The target is a glyoxalase from Spirosomataceae: MEQSPEAFQNGTLRSILKLHNDLFTSLFRNYLVKRKQGGPDGRFARITQPEQVAYIDHTIRTDQKFKNLLVGTVVGQFTTAELSAFLADEAELTRRIVGMIIDRLSSQLTLLIRADQAAE

The starting binder is a 121-residue nanobody: EVQLLESGGGLVQPGGSLRLSCAASGFSIEDYPMSWVRQAPGKGPEWVSGIFAFTDTAYYAASVKGRFTISRDNSKNTLYLQMNSLRAEDTAVYYCARNDYGIGKGGLGPRGQGTLVTVSS

A model of the two together, with the target as the first chain:
Amino acid sequence: MEQSPEAFQNGTLRSILKLHNDLFTSLFRNYLVKRKQGGPDGRFARITQPEQVAYIDHTIRTDQKFKNLLVGTVVGQFTTAELSAFLADEAELTRRIVGMIIDRLSSQLTLLIRADQAAE
Amino acid sequence: EVQLLESGGGLVQPGGSLRLSCAASGFSIEDYPMSWVRQAPGKGPEWVSGIFAFTDTAYYAASVKGRFTISRDNSKNTLYLQMNSLRAEDTAVYYCARNDYGIGKGGLGPRGQGTLVTVSS
Repeated sequence: MEQSPEAFQNGTLRSILKLHNDLFTSLFRNYLVKRKQGGPDGRFARITQPEQVAYIDHTIRTDQKFKNLLVGTVVGQFTTAELSAFLADEAELTRRIVGMIIDRLSSQLTLLIRADQAAE
Repeated sequence: EVQLLESGGGLVQPGGSLRLSCAASGFSIEDYPMSWVRQAPGKGPEWVSGIFAFTDTAYYAASVKGRFTISRDNSKNTLYLQMNSLRAEDTAVYYCARNDYGIGKGGLGPRGQGTLVTVSS
């Protein structure tokens, strides 16, 4: 059975991304730290908000290992029925997942800048 | 069928204000990030402003920040751009767009046919 990308996004993806919000923000903060861009005094914190959004967008679309980690985190939360629906339109739904992760991170820029309490 | 219809453009003097509207059908505007993009004569498209799904969080190109405000009314399924302190360089066709693949210019999906804003200097 085929769902529209819109129905899958609204019925499956949104709740998974909302439930795991702290996971995605933590993964991105760690990514920034590994690239020596992170923390409240790092380069990411010093650029403008549109540039921060552009950085997130570019990074996730072009770093295939990181993109696959993020997408896999979402896919790993599917039931078998949800996985079947996903696989029926995998290319399109993968693009939707990537976009929704970018949106979630970009709407929470202050969480990406702050120092991790365990490490900086 | 996804449709976006822009309106509210027109001729205005520098310093003036306009409010653009974008009526959406075929989807709920709260479910997607939405953007305004403009194209001045003889130039490529320029992203102006975006608003995120399920929040009122918005962001703006530096050229319009402080002068333009993006908003939406989910009950009317309509996106707005309030443009204040207009300048000649704001002259363009303004398009509203749904962001299918993420906020910002890299994630733009369907857009409308546009509404012309002319700011005479």

The site is a helical surface. Charged target residues, including Arg14, Arg61, Arg95, Arg96 and Asp103, share it with nonpolar Pro50 and Val53 and polar Ser106 and Ser107. The nanobody meets it with all three binding loops, CDR1 to CDR3. Numbering runs sequentially along each chain, without an antibody scheme.

All structures here are predicted, and the outcomes are computed from them, not measured. Each trial edits the best design so far, called the incumbent.

## Trial 1: Phe54 and Gly102

The edits are tyrosine in place of Phe54, which rests against target Arg14, and proline in place of Gly102, which grazes target Arg61, Gly99 and Asp103.

The pair is predicted to be strongly affinity-reducing, so the starting design stays. No reliable binding pose emerges. Proline may restrict CDR3's backbone, but the added hydroxyl in CDR2 could also be responsible.

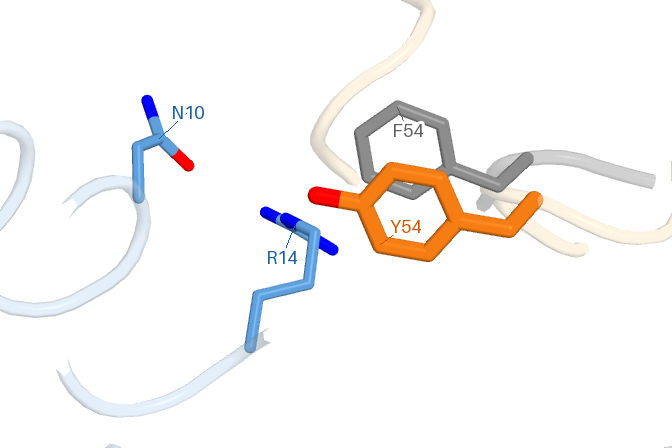
Tyrosine in place of Phe54, overlaid on the incumbent's pose near target Asn10 and Arg14, with the old side chain gray, the new one orange and target residues blue. Only one of the repeated predictions is pictured each time, with dashes for its possible hydrogen bonds; only those that persist from model to model count as bonds in the text.

## Trial 2: Tyr32 and Ile103

Next come aspartate in place of Tyr32 and tryptophan in place of Ile103. The tyrosine lies against target Gln9, while the isoleucine's backbone hydrogen-bonds to target Asp103.

Relative to the incumbent, these edits seem to strongly disfavor the modelled complex and are dropped. The binder's placement becomes uncertain, perhaps from losing an aromatic contact in CDR1 or crowding CDR3.

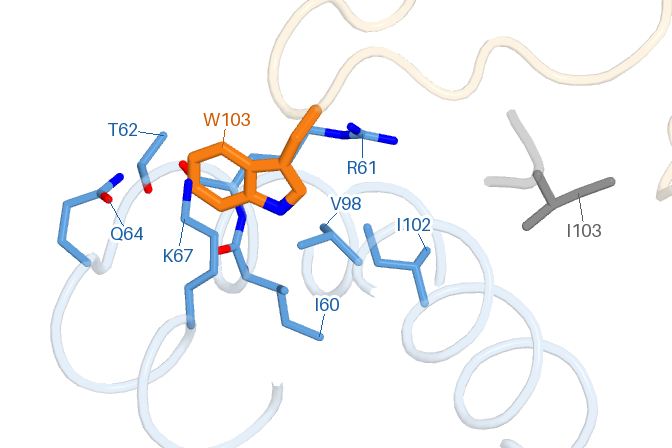
Tryptophan in place of Ile103, overlaid on the incumbent's pose near target Arg61, Gln64 and Val98.

## Trial 3: Pro33 and Tyr101

This trial puts histidine in place of Pro33, which touches target Asp103, and tryptophan in place of Tyr101. That tyrosine nestles among target Glu92, Arg95 and Arg96, hydrogen-bonding to Glu92 and, through its backbone, to target Arg61.

After these edits, the binder is expected to bind far more loosely, and the incumbent stands. There is no dependable pose to inspect, though tryptophan's larger ring and missing hydroxyl could disturb tyrosine's contacts.

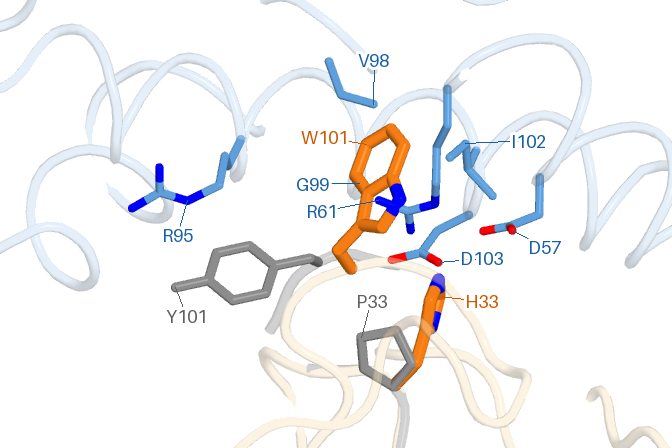
Tryptophan in place of Tyr101 and histidine in place of Pro33, overlaid on the incumbent's pose near target Arg61, Arg95 and Asp103.

## Trial 4: Asp31 and Arg98

Here the binder gets glutamate in place of Asp31, whose backbone hydrogen-bonds to target Arg14, and tryptophan in place of Arg98, which forms a salt bridge with target Glu6 but sits near the like-charged target Arg96.

Adding both should make predicted binding much weaker, so neither stays. No trustworthy pose results. Any relief from repulsion may be outweighed by the lost salt bridge or added bulk.

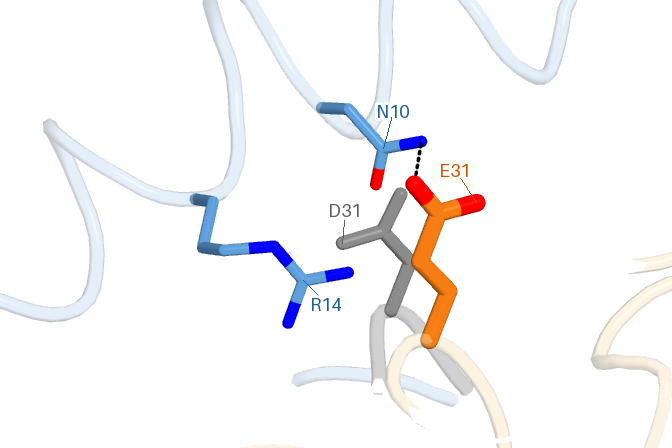
Glutamate in place of Asp31, with target Asn10 and Arg14.

## Trial 5: Phe52 and Asp100

The edits are arginine in place of Phe52, whose ring covers target Asp103, Ser106 and Ser107, and asparagine in place of Asp100, the salt-bridge partner of target Arg96.

With both applied, computed binding is greatly reduced, and the incumbent remains. The variant finds no convincing placement. It gives up an aromatic face and a charge pair together, and either could matter.

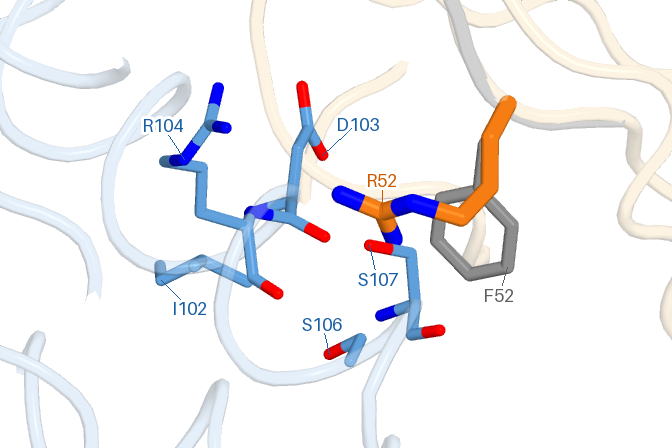
Arginine in place of Phe52, overlaid on the incumbent's pose near target Asp103, Ser106 and Ser107.

## Trial 6: Thr55 and Gly102

This variant has asparagine in place of Thr55, which lacks a consistent target contact, and alanine in place of Gly102, which only skims the surface.

The prediction is that it may well bind more tightly than the incumbent, and both edits carry forward.

The pose shifts. Binder Ala102 leans on target Arg96 and hydrogen-bonds through its backbone to target Arg95, while binder Asn55 brushes target Ser107 and Gln108. Binder Thr57 gains a hydrogen bond to target Ser107's backbone, and binder Tyr101 reaches target Gln9 and Gly99. Binder Arg98 loses both its salt bridge and its like-charge neighbor, and binder Asp100 stops pressing against target Arg96. The gain probably reflects this reseating, which cannot be assigned to either edit alone.

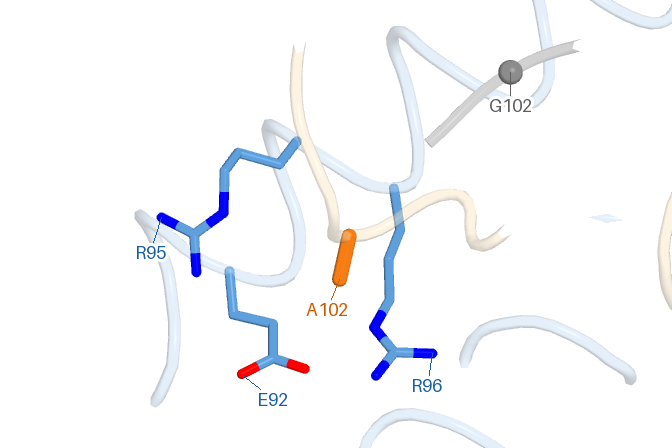
Alanine in place of Gly102 near target Glu92, Arg95 and Arg96, with the old binder overlaid on the new pose.

## Trial 7: Phe52, Tyr59 and Ala102

Three edits arrive together: tyrosine in place of Phe52, aspartate in place of Tyr59 and glutamate in place of Ala102. On the target, the phenylalanine covers Asp103, Ser106 and Ser107, the original tyrosine meets Pro50 and Val53, and the alanine engages Arg95 and Arg96.

The computed verdict is strongly affinity-reducing, and all three are discarded. No reliable pose shows why, though aspartate is a poor chemical match for a nonpolar patch.

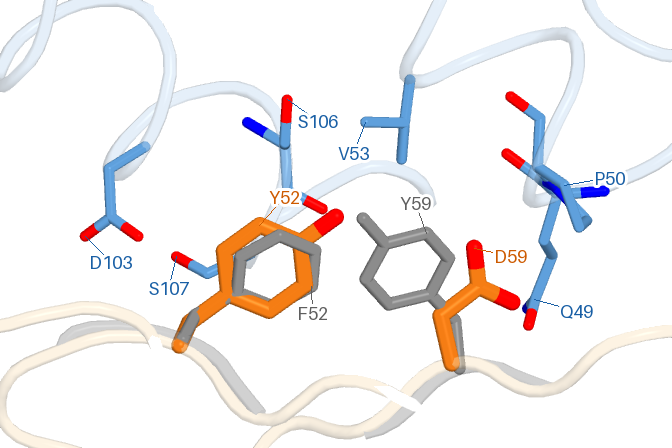
Tyrosine in place of Phe52 and aspartate in place of Tyr59, overlaid on the incumbent's pose near target Pro50, Val53 and Ser107.

## Trial 8: Phe52

The sole edit is threonine in place of Phe52, the CDR2 ring spanning target Asp103, Ser106 and Ser107.

Compared with the incumbent, it is predicted to disfavor complex formation heavily, so phenylalanine stays.

The threonine contacts only target Ser107, forming a hydrogen bond. Binder Tyr32 and Tyr59 also gain hydrogen bonds, but binder Pro33, Tyr59 and Tyr101 lose packing against target Asp103, Pro50 and Gln9, respectively. The ring's broad contact apparently matters more than the extra polar bonds.

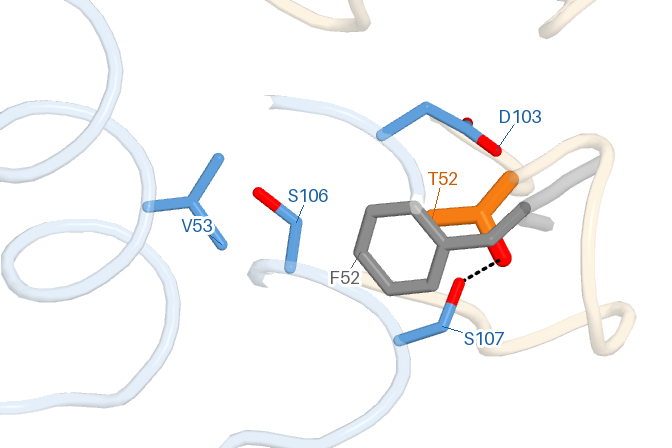
Threonine in place of Phe52, with target Val53, Asp103, Ser106 and Ser107.

## Trial 9: Asp31 and Ala53

This trial puts histidine in place of Asp31 and asparagine in place of Ala53. The aspartate now touches target Asn10 and holds target Arg14 by a salt bridge and a backbone hydrogen bond. The alanine's backbone bonds to target Asp103.

After these edits, the modelled binder likely binds more loosely, and neither is kept.

The histidine rests against target Asn10 and Arg14 without either bond, and the asparagine merely grazes Arg14. Losing these polar links, along with some packing elsewhere, plausibly explains the decline.

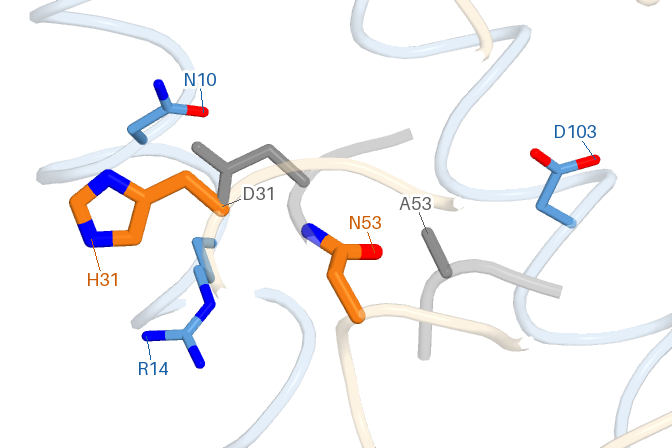
Histidine in place of Asp31 and asparagine in place of Ala53, with target Asn10, Arg14 and Asp103.

## Trial 10: Pro33

The edit is arginine in place of Pro33, the CDR1 residue lying against target Asp103.

Adding it should make predicted binding tighter, and it joins the incumbent.

The arginine keeps that contact and adds a salt bridge to the same aspartate. This edit earns the credit alone, probably because it gives an acidic side chain a positive partner, which proline cannot provide.

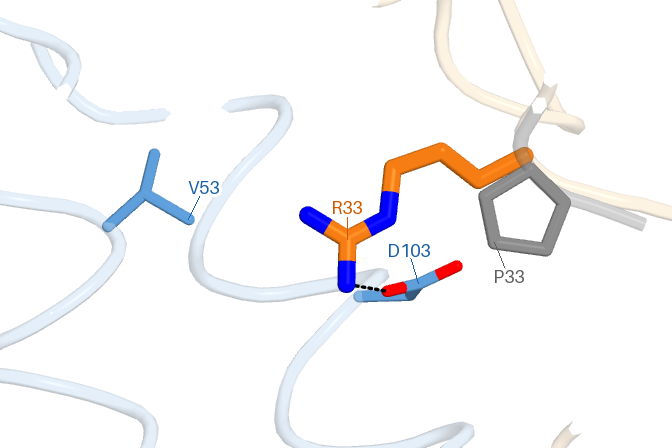
Arginine in place of Pro33, with target Val53 and Asp103.

## Trial 11: Phe52 and Tyr101

Arginine in place of Phe52 returns, alongside isoleucine in place of Tyr101. The phenylalanine's contacts are unchanged, while the tyrosine now spans target Gln9, Arg96, Gly99, Met100 and Asp103, hydrogen-bonding to the last.

With these applied, expected binding is sharply reduced, and the incumbent holds. No credible pose remains, presumably because two broad aromatic contacts vanish at once.

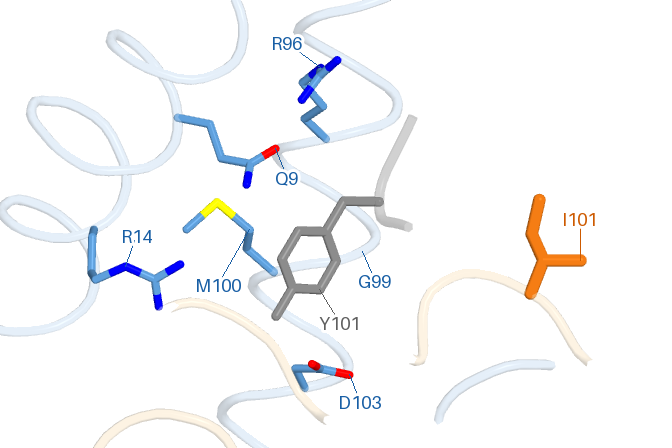
Isoleucine in place of Tyr101, overlaid on the incumbent's pose near target Gln9, Met100 and Asp103.

## Trial 12: Phe54 and Lys105

Next are tryptophan in place of Phe54, now resting on target Arg104, and glycine in place of Lys105, which lightly touches target Asp57 and Arg61.

As modelled, this variant may well bind more tightly than the incumbent, and it takes over.

The larger ring reaches target Arg14 and Met100 as well as Arg104, while the glycine keeps the same faint contacts. Tryptophan suits methionine and arginine's flat charged group, making it the likelier contributor, though removing a positive charge near target Arg61 could also help.

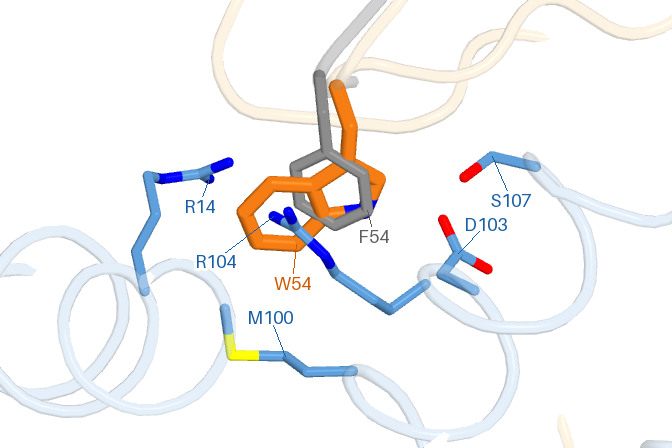
Tryptophan in place of Phe54, with target Arg14, Met100 and Arg104.

## Trial 13: Ala102 and Ile103

Both edits lie in CDR3: serine in place of Ala102, which engages target Arg95 and Arg96, and valine in place of Ile103, currently without a stable contact.

The pair is predicted to be affinity-neutral and is not adopted.

The serine reproduces alanine's contacts, the valine brushes target Arg61, and binder Gly106 gains a backbone hydrogen bond to target Asp57. These modest swaps seem tolerated, with no evident benefit from the added bond.

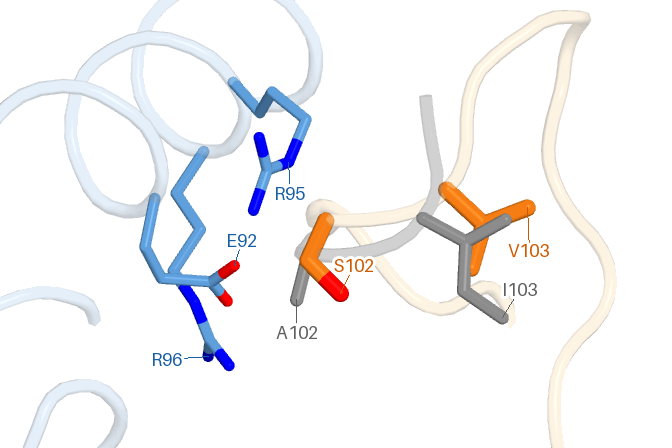
Serine in place of Ala102 and valine in place of Ile103, with target Glu92, Arg95 and Arg96.

## Trial 14: Thr57, Ala102 and Gly107

This variant combines asparagine in place of Thr57, serine in place of Ala102 and tryptophan in place of Gly107. The threonine hydrogen-bonds to target Ser107's backbone, the alanine engages target Arg95 and Arg96, and the glycine has no lasting contact.

Relative to the incumbent, the trio seems to favor the predicted complex, and all three carry forward.

The asparagine preserves threonine's bond, the serine keeps target Arg96 but loses the Arg95 bond, and the new tryptophan finds no steady partner. Elsewhere, binder Trp54 gains target Lys18 and a hydrogen bond to target Asp103, while binder Phe52 and Tyr101 shed some packing. The edited residues' own contacts do not explain the gain, which may be indirect.

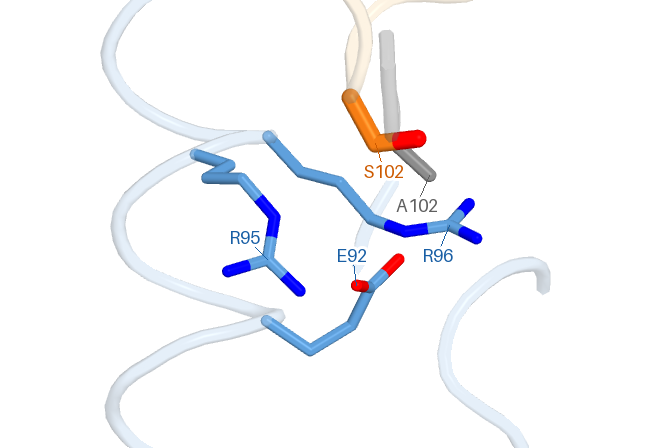
Serine in place of Ala102, with target Glu92, Arg95 and Arg96.

## Trial 15: Ala53, Asn99 and Ser102

The edits are tryptophan in place of Ala53, tyrosine in place of Asn99 and arginine in place of Ser102. The alanine grazes target Arg14 and Asp103, the asparagine also skims Asp103, and the serine rests on target Arg96.

After these edits, the binder is predicted to bind far more loosely, and none is kept.

Both rings gain contacts, including with target Asp103, but the arginine brings positive charge close to target Arg96, and binder Asp31 loses its backbone bond to target Arg14. Repulsion and that lost bond may outweigh the added packing.

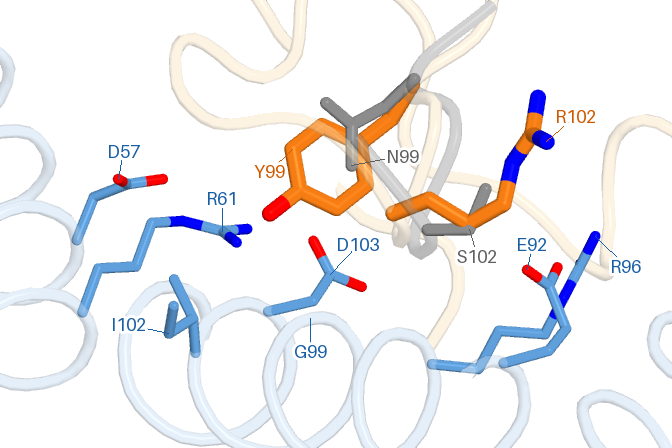
Arginine in place of Ser102 and tyrosine in place of Asn99, with target Glu92, Arg96 and Asp103.

## What this target wants

The best design comes from trial 14 and is predicted to bind far better than the start. It carries Arg33, Trp54, Asn55, Asn57, Ser102, Gly105 and Trp107: EVQLLESGGGLVQPGGSLRLSCAASGFSIEDYRMSWVRQAPGKGPEWVSGIFAWNDNAYYAASVKGRFTISRDNSKNTLYLQMNSLRAEDTAVYYCARNDYSIGGGWLGPRGQGTLVTVSS

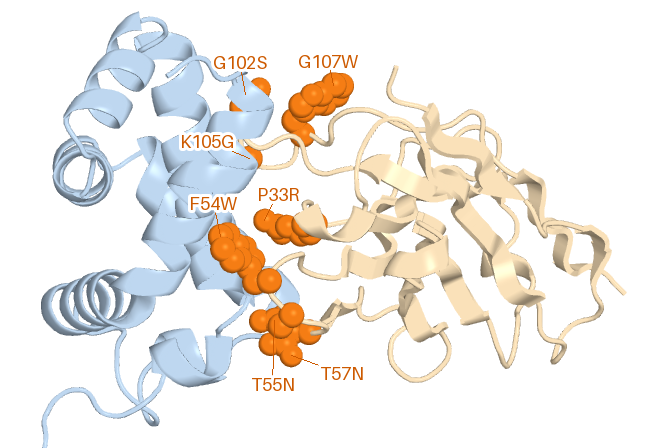
The final complex, with the target pale blue, the binder pale orange and side chains that differ from the start as orange spheres.

The predictions favor an aromatic interface built around target Asp103. Binder Arg33 supplies the opposite charge, while binder Trp54 and Tyr101 hydrogen-bond to that aspartate and cover the surface around target Met100. Binder Phe52 lies over target Ser106 and Ser107, and binder Tyr59 and framework Trp47 cover the patch at target Pro50. The evidence is cleanest for binder Arg33 and Phe52, where single edits isolate the effect.

Around that core, the predictions favor modest side chains on the binder: Asp31 beside target Arg14, hydrogen-bonding residues at 55 and 57 for target Ser107's backbone, and alanine or serine at 102.

They argue against trading binder Phe52's ring for a small polar group. More tentatively, since these edits come in combinations, they discourage replacing binder Tyr101, putting an acid at binder position 59, or placing proline or a long charged side chain at binder position 102.